Fitting a nanobody to the charged loops of serine acetyltransferase

A protein surface rich in charged side chains is already well served by water, and a binder must repay each group it buries with a suitable partner. The site considered here, on serine acetyltransferase from Pseudoalteromonas, poses this problem across several loops, where acidic and basic residues lie among exposed backbone and a few nonpolar groups. The binder is a nanobody of 118 residues.

The target sequence is: MKPLFIVGCGNMALTLFAYFKEFYQVVGFAVDDNYRTTDTFLDLPVHSLEAIEKNTIPEQSHFVVAIGFQDMNEVRQRKFNELKHKGYLPAKLILNPQITQHNVSIGAGSAILDNTSIHAGTVVGENTFISTGVNIGHGCRIGNNVWINSGVTIAGDVVIGDNTVIGVGANIGNNIEIAEYNFIGAGSLVVKTTEKYDTFAVRQTEKLAIMSKQFLQLSNIYRSR

The starting nanobody sequence is: QVKLEESGGGLVQAGGSLRLSCAASGSVSSIRDMGWFRQAPGKEREFVADIYSESGRTYYADSVKGRFTIYRDNYKNTVYLQMNSLKPEDTAVYYCNARIRRSIEQYWGQGTQVTVSS

Structure prediction before any mutation:
Amino acid sequence: MKPLFIVGCGNMALTLFAYFKEFYQVVGFAVDDNYRTTDTFLDLPVHSLEAIEKNTIPEQSHFVVAIGFQDMNEVRQRKFNELKHKGYLPAKLILNPQITQHNVSIGAGSAILDNTSIHAGTVVGENTFISTGVNIGHGCRIGNNVWINSGVTIAGDVVIGDNTVIGVGANIGNNIEIAEYNFIGAGSLVVKTTEKYDTFAVRQTEKLAIMSKQFLQLSNIYRSR
Amino acid sequence: QVKLEESGGGLVQAGGSLRLSCAASGSVSSIRDMGWFRQAPGKEREFVADIYSESGRTYYADSVKGRFTIYRDNYKNTVYLQMNSLKPEDTAVYYCNARIRRSIEQYWGQGTQVTVSS
Repeated sequence: MKPLFIVGCGNMALTLFAYFKEFYQVVGFAVDDNYRTTDTFLDLPVHSLEAIEKNTIPEQSHFVVAIGFQDMNEVRQRKFNELKHKGYLPAKLILNPQITQHNVSIGAGSAILDNTSIHAGTVVGENTFISTGVNIGHGCRIGNNVWINSGVTIAGDVVIGDNTVIGVGANIGNNIEIAEYNFIGAGSLVVKTTEKYDTFAVRQTEKLAIMSKQFLQLSNIYRSR
Repeated sequence: QVKLEESGGGLVQAGGSLRLSCAASGSVSSIRDMGWFRQAPGKEREFVADIYSESGRTYYADSVKGRFTIYRDNYKNTVYLQMNSLKPEDTAVYYCNARIRRSIEQYWGQGTQVTVSS
């Protein structure tokens, strides 16, 4: 298996370690010196990211950046670009390999988790994270440094611009463009083309005053069902 | 198939003004928005300003708000960056950028140098 180090040592690094160790030889973790508080994590060394070349060989070492969507993915983007510039190889994770059988391409440094479907003709850029249970229609173009949370549904012929964040369970209509740096909050329905830096948020569902057992008793839809 | 050509850079004293131009050619009707980025020596390329073709909506980096104005010439597919009250910190190579409608494709010019002396 190819050698890999993981940038980060928090909850995201723990999650990606569990998946990447099935496809790569994880040799350690790397963090900025400002955030390095331990010499080991998951029984592997934690290296200084600033001095990573002392512990690894560029062009022979793969990496993945285990950082979420902080600053609209720009924190992850900067780490990814810095390591590429030094000659390191971005790792790719596709938990369901059948995705690539139908003219689907996935860029370097991207991770596609399980129970996610991506339909024919879709292209996904670099350093993009697509979580579990996502459904992406045919002919889509997903940009770089995109973060797509669990349960998102994207219809066909959609463009998702760079650095966009799509929240849990959002639904994106067909034949539109979601521009760069959009924040699409959890549960949103977006059916019209957006402009860059747009933000969508769904209001919290109203909490009714009636108690749940009483509601079921009084409701014709739910009663004795 | 968009080509971008920047012009208007040069040397100017602090407090002065310059106007950058970016002429687009090729498939110009496909352009969604055009804008400017800059890169100083030893620094990462940073966003400066942008304008959408259809809506005319403009966007500015905080560091240039109130000093720089982006606008376009409807006849020439040209975008301008009027830079006023220039500071030495504005010294950089300025790059024109264009994004294509319904695409992740983007195009860059070759850059024009702006140098602001004290």

Residues are numbered sequentially along each chain, without an antibody numbering scheme. All structures and changes in binding are computed predictions, and none has been measured.

In the starting model, all three of the nanobody's complementarity-determining regions (CDRs) reach the site. D33 in CDR1 and D50, Y52 and Y59 in CDR2 surround target K196, while the nanobody's S55 and R57 meet the acidic residues beside it. R32 in CDR1 and R99 and R102 in CDR3 face the target stretch from N175 to E180, and I104 in CDR3 rests against target R141.

The first candidate carries Y59P in CDR2. The original tyrosine lies against target K196 and Y197 and forms a hydrogen bond to the K196 backbone. Predicted binding is weaker, and the starting design remains the current lead. The variant cannot be placed reliably on the target. Proline removes the aromatic surface and constrains the backbone, and either effect could account for the loss.

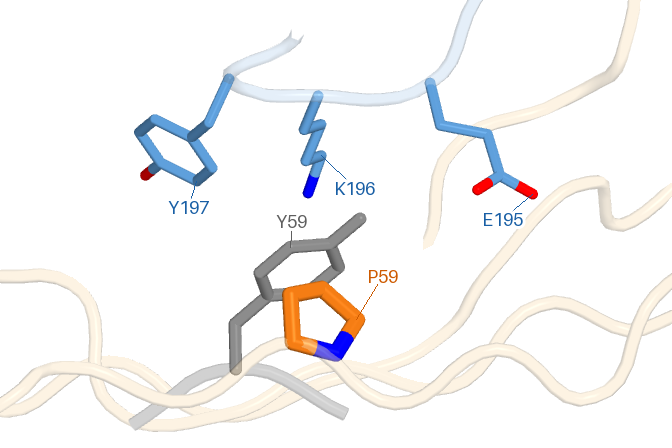
Y59P beside target E195, K196 and Y197, with the old side chain in gray, the new one in orange and target residues in blue. Each close-up shows one of several predicted models, with close polar atoms joined by dashes; the text follows the consensus of the predictions, so the two can differ.

The next mutation, S53L, replaces a CDR2 serine that has no consistent contact with the target. Predicted binding is essentially unchanged, so the current lead stays. The leucine finds no steady partner either, which suggests that this position contributes little directly to the interface.

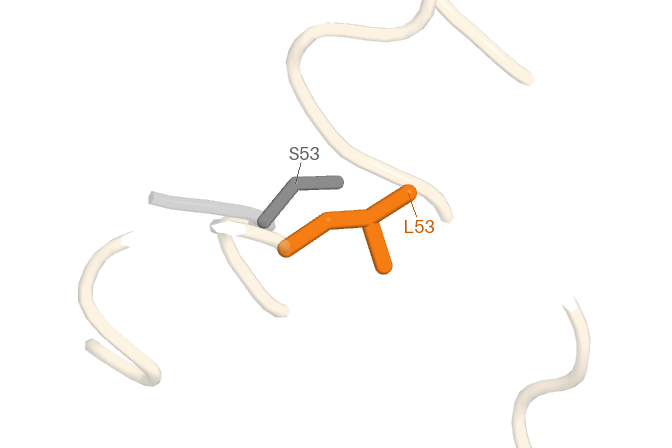
S53L, with no target residue near enough to be drawn.

Y59F and R99K are then tried together. Y59 makes the ring contacts and backbone hydrogen bond described above, while R99 in CDR3 lies against target E180 and forms a salt bridge with it. The pair gives stronger predicted binding and becomes the current lead. F59 loses the hydrogen bond but still touches target K196 and Y197, and K99 keeps the salt bridge without the close packing. The ring and the positive charge thus appear sufficient at these positions, although the contacts do not explain the gain or show which mutation supplies it.

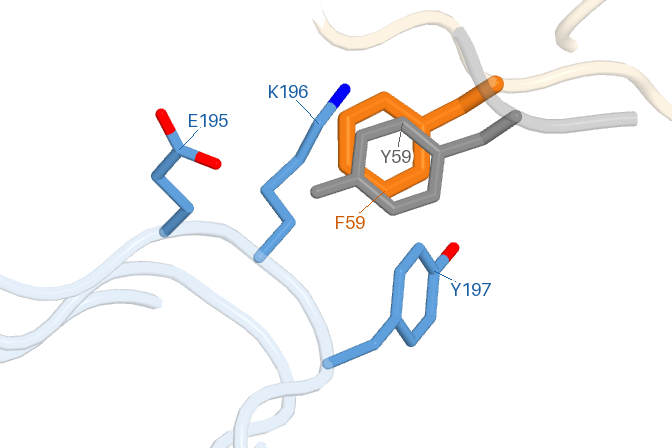
Y59F with target E195, K196 and Y197.

In CDR1, one candidate combines R32I with D33W. R32 forms salt bridges with target E177 and E180 and also leans on E177, whereas D33 only grazes target K196 in the current lead. Predicted binding is much weaker, and both mutations are dropped. No dependable arrangement of the complex emerges. Removing a positive charge from between two glutamates is a plausible cause, but the bulky tryptophan may also interfere.

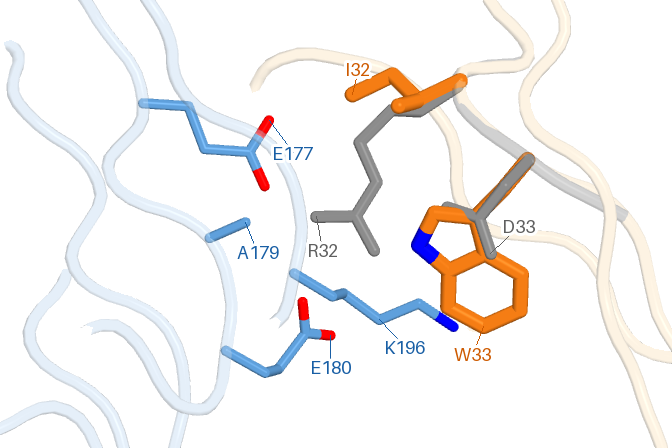
R32I and D33W, laid onto the earlier design's pose, with target E177, A179, E180 and K196.

S53L returns, this time with R102K in CDR3. S53 has no steady partner, and R102 forms a hydrogen bond to target E177 through its own backbone. Predicted binding strengthens, and both mutations pass into the current lead. L53 still makes no consistent contact, while K102 keeps the bond to target E177 and adds one to the backbone of target N175. Since S53L alone was neutral in the starting design, the lysine is the likelier source of the gain, though it is not tested separately.

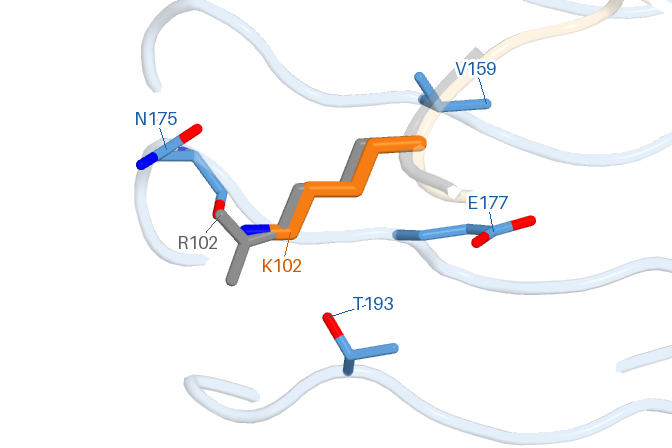
R102K with target V159, N175, E177 and T193.

The following candidate makes adjacent CDR3 mutations, K102L and S103E. K102 holds its two hydrogen bonds, and S103 makes only marginal contact with target V159. The result is weaker predicted binding, and the current lead is retained. L102 loses the bond to target N175, but lies against target I176 and E177 and bonds through its backbone to target R141 and E177. E103 merely brushes target R141 and V159. A carboxylate brought to the interface without a salt bridge may be costly, although this pair cannot separate that effect from the loss of the lysine.

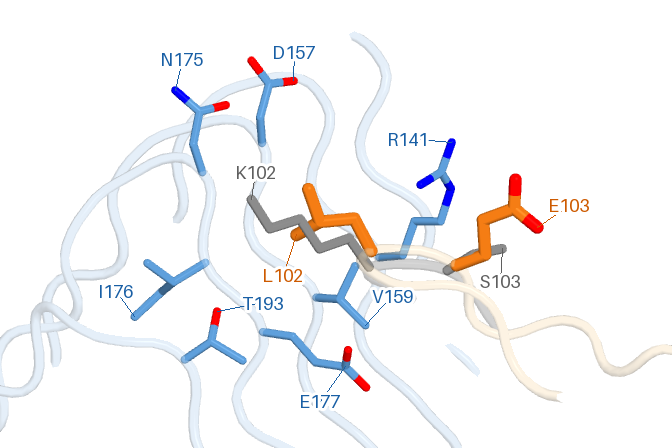
K102L and S103E with target R141, D157, V159, N175, I176, E177 and T193.

S55Y changes a CDR2 serine that forms a hydrogen bond with target E195. Predicted binding weakens, so the serine stays. The tyrosine scarcely reaches the glutamate, and the nanobody's F59 loses its contact with target K196, although I104 gains one with target R141. The large ring probably cannot put its hydroxyl where serine does, and accommodating it may shift the neighbouring contacts.

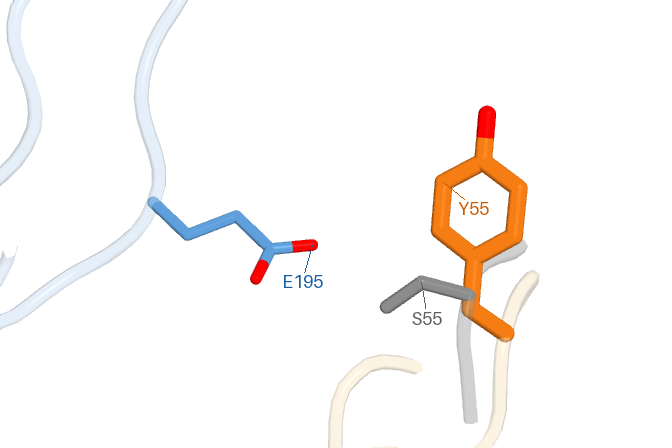
S55Y with target E195.

Another candidate joins R32L in CDR1 to Y52D in CDR2. R32 pairs with target E177 and E180, though it also lies near the like charge of target K196. Y52 rests on target E195 and K196 and bonds to the K196 backbone. Predicted binding is far weaker, and neither mutation is kept. The model no longer settles on a trustworthy placement. The likely reason is that two groups of contacts are removed at once, while a new negative charge is introduced near target E195.

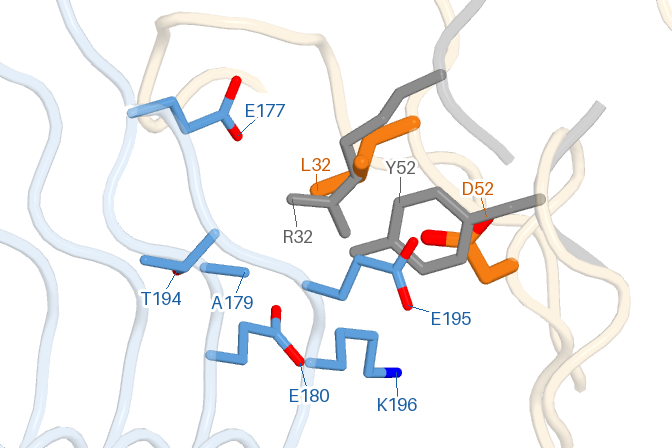
R32L and Y52D with target E177, A179, E180, T194, E195 and K196.

R32A is next combined with D50T in CDR2. Both original residues form salt bridges, R32 with the two target glutamates and D50 with target K196. This candidate shows much weaker predicted binding and is set aside. Its position on the target is too uncertain for contacts to be read. Three different replacements of R32 now accompany large losses, which suggests that the arginine matters, but each comes with a second mutation that could share the responsibility.

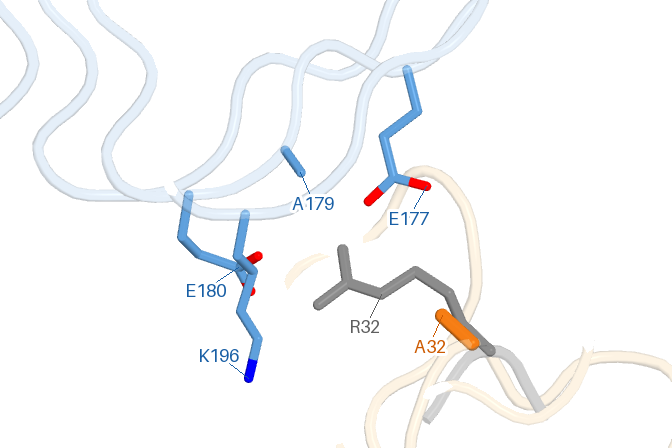
R32A, superimposed on the earlier design's pose, with target E177, A179, E180 and K196.

I104L exchanges a CDR3 residue for its isomer. In the current lead, the isoleucine makes only glancing contact with target R141 and V159. Predicted binding is stronger, and this candidate becomes the current lead. The leucine settles against target R141, G143 and V159. Elsewhere, the nanobody's R32 loses its packing against target E177 and its closeness to target K196. Moving the branch point one carbon away from the backbone probably lets the same nonpolar volume fit this patch more closely.

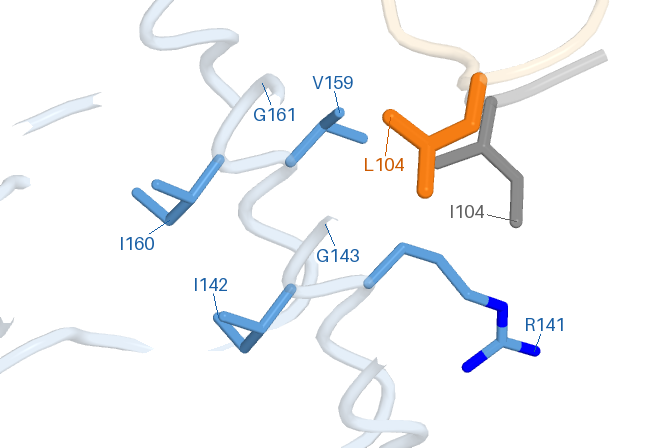
I104L with target R141, I142, G143, V159, I160 and G161.

F59Y and L104V together alter the ring that touches target K196 and Y197 and the leucine that touches target R141, G143 and V159. Weaker predicted binding follows, and the current lead stands. Y59 recovers its hydrogen bond to the backbone of target K196, but V104 has no steady contact, and the nanobody's D50 loses its packing against that lysine. Valine seems too short to reach its patch, although a cost from the tyrosine cannot be excluded.

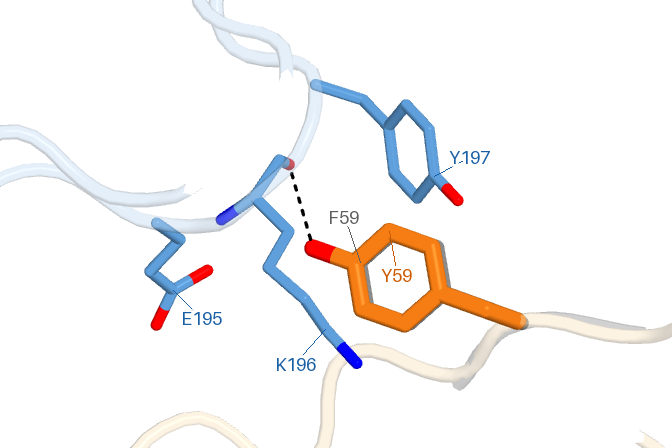
F59Y with target E195, K196 and Y197.

The pair Y52L and F59L replaces two aromatic residues of CDR2. Both touch target K196, with Y52 also meeting target E195 and F59 meeting target Y197. Predicted binding becomes far weaker, and the rings are retained. The variant yields no reliable binding geometry. Nonpolar character alone appears insufficient at one or both positions, since leucine offers neither a flat face nor the hydroxyl of Y52.

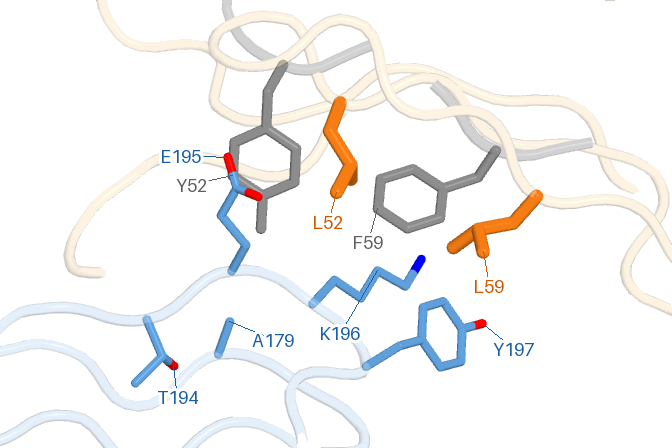
Y52L and F59L with target A179, T194, E195, K196 and Y197.

K102F alters the CDR3 lysine that forms hydrogen bonds with target N175 and E177. There is no appreciable change in predicted binding, and the current lead keeps its lysine. F102 gives up the bond to target N175, rests against target I176 and E177, and bonds through its backbone to target R141 and E177. These contacts presumably offset the loss. Leucine made the same ones, which points toward S103E as the liability in that earlier candidate.

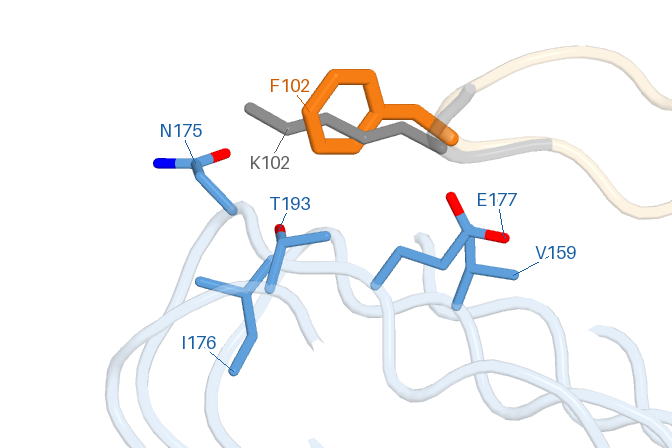
K102F with target V159, N175, I176, E177 and T193.

D50S and Y52N both act around target K196, where D50 provides packing and a salt bridge and Y52 provides its ring and a bond to the target backbone. Predicted binding is much weaker, so the pair is discarded. S50 manages a hydrogen bond to the lysine, but N52 has no consistent partner, and the nanobody's D33 loses its own salt bridge. Added packing against target E177 and E180 does not make up the difference. Small neutral polar groups apparently cannot replace the combination of charge and aromatic surface here.

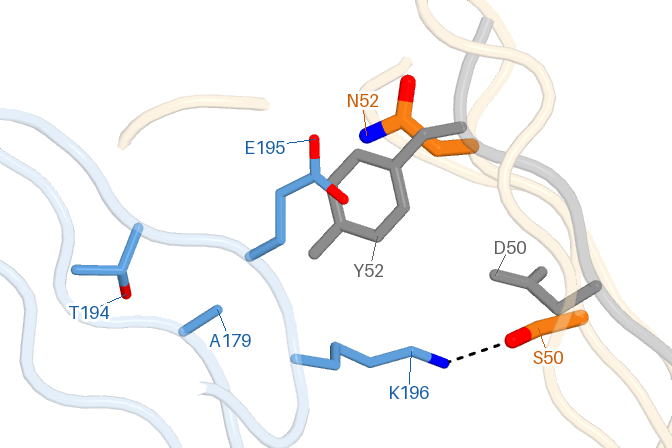
Y52N and D50S with target A179, T194, E195 and K196.

R57G concerns the CDR2 arginine that forms salt bridges with target E195 and D198. With this single mutation predicted binding is weaker, and the arginine is kept. Glycine makes no steady contact. The nanobody's D50 also loses packing against target K196, while R32 and K99 gain packing against target E177 and E180 respectively. The missing salt bridges are the simplest explanation, though a more flexible loop may contribute.

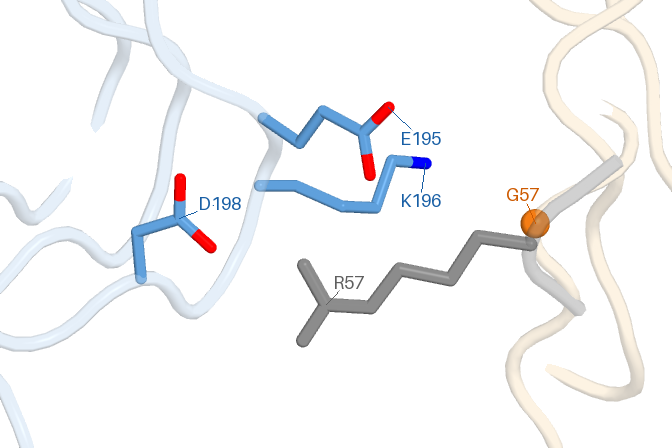
R57G with target E195, K196 and D198.

A further candidate combines F59R with L104M. F59 lies against target K196 and Y197, and L104 against target R141, G143 and V159. Predicted binding weakens sharply, leaving the current lead in place. R59 touches and hydrogen bonds to target Y197 but brings its positive charge close to target K196. M104 still finds target R141, I142 and G143, while the nanobody's K99 loses its salt bridge to target E180. Charge repulsion at position 59 is a likely contributor, but its share cannot be separated from that of the methionine.

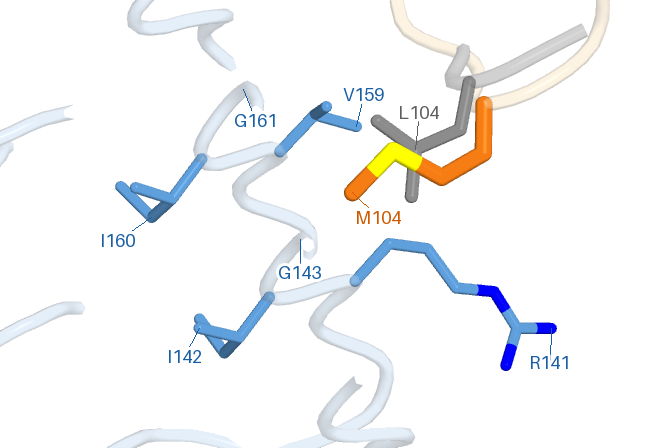
L104M with target R141, I142, G143, V159, I160 and G161.

R101I replaces a CDR3 arginine that only skims target E177. Predicted binding stays about the same, and the mutation is not adopted. The isoleucine's contact is equally marginal, suggesting that a positive charge near this acidic stretch adds little unless it is positioned to pair with it.

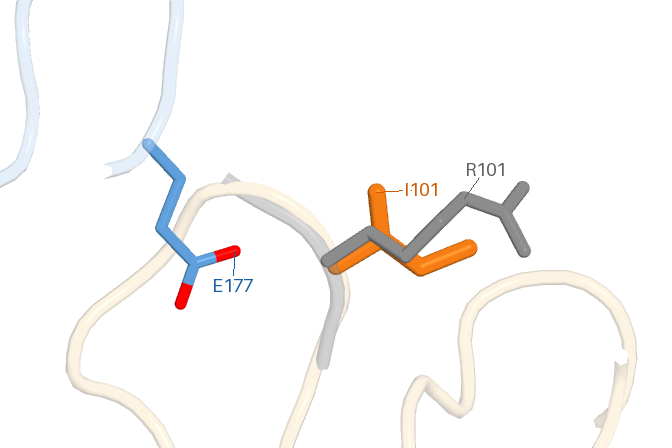
R101I with target E177.

The best design overall carries S53L, Y59F, R99K, R102K and I104L. Its predicted binding is far stronger than that of the starting nanobody, and its interface is modelled with confidence.

Its sequence is: QVKLEESGGGLVQAGGSLRLSCAASGSVSSIRDMGWFRQAPGKEREFVADIYLESGRTFYADSVKGRFTIYRDNYKNTVYLQMNSLKPEDTAVYYCNAKIRKSLEQYWGQGTQVTVSS

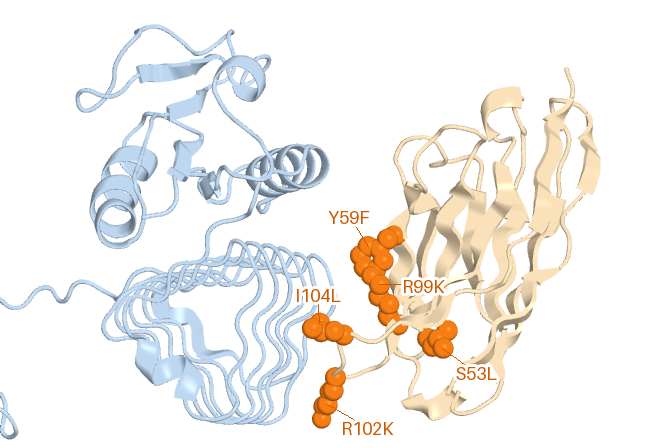
The whole final complex, with the target in pale blue, the nanobody in pale orange and the side chains that differ from the start as orange spheres.

The predictions favor a binder that surrounds target K196 with acidic side chains at positions 33 and 50 and aromatic rings at 52 and 59, with tyrosine at 52 and phenylalanine at 59 in the best design. The target's acidic residues are well matched by arginine at 32 for E177 and E180, lysine at 99 for E180, arginine at 57 for E195 and D198, and a small hydrogen bond donor at 55 for E195. Leucine at 104 is the best fit tried for the target patch around R141, G143 and V159. Nanobody position 102 accepts either lysine or phenylalanine, with its backbone bond to target E177 preserved, and positions 53 and 101 tolerate the nonpolar replacements tried.

The same predictions argue against proline at 59, a bulky ring at 55 and removal of the arginine at 57. On the less direct evidence of paired mutations, they also disfavor losing R32, stripping the acids or rings from around target K196, placing a positive charge at 59 or a negative one at 103, and shortening the side chain at 104.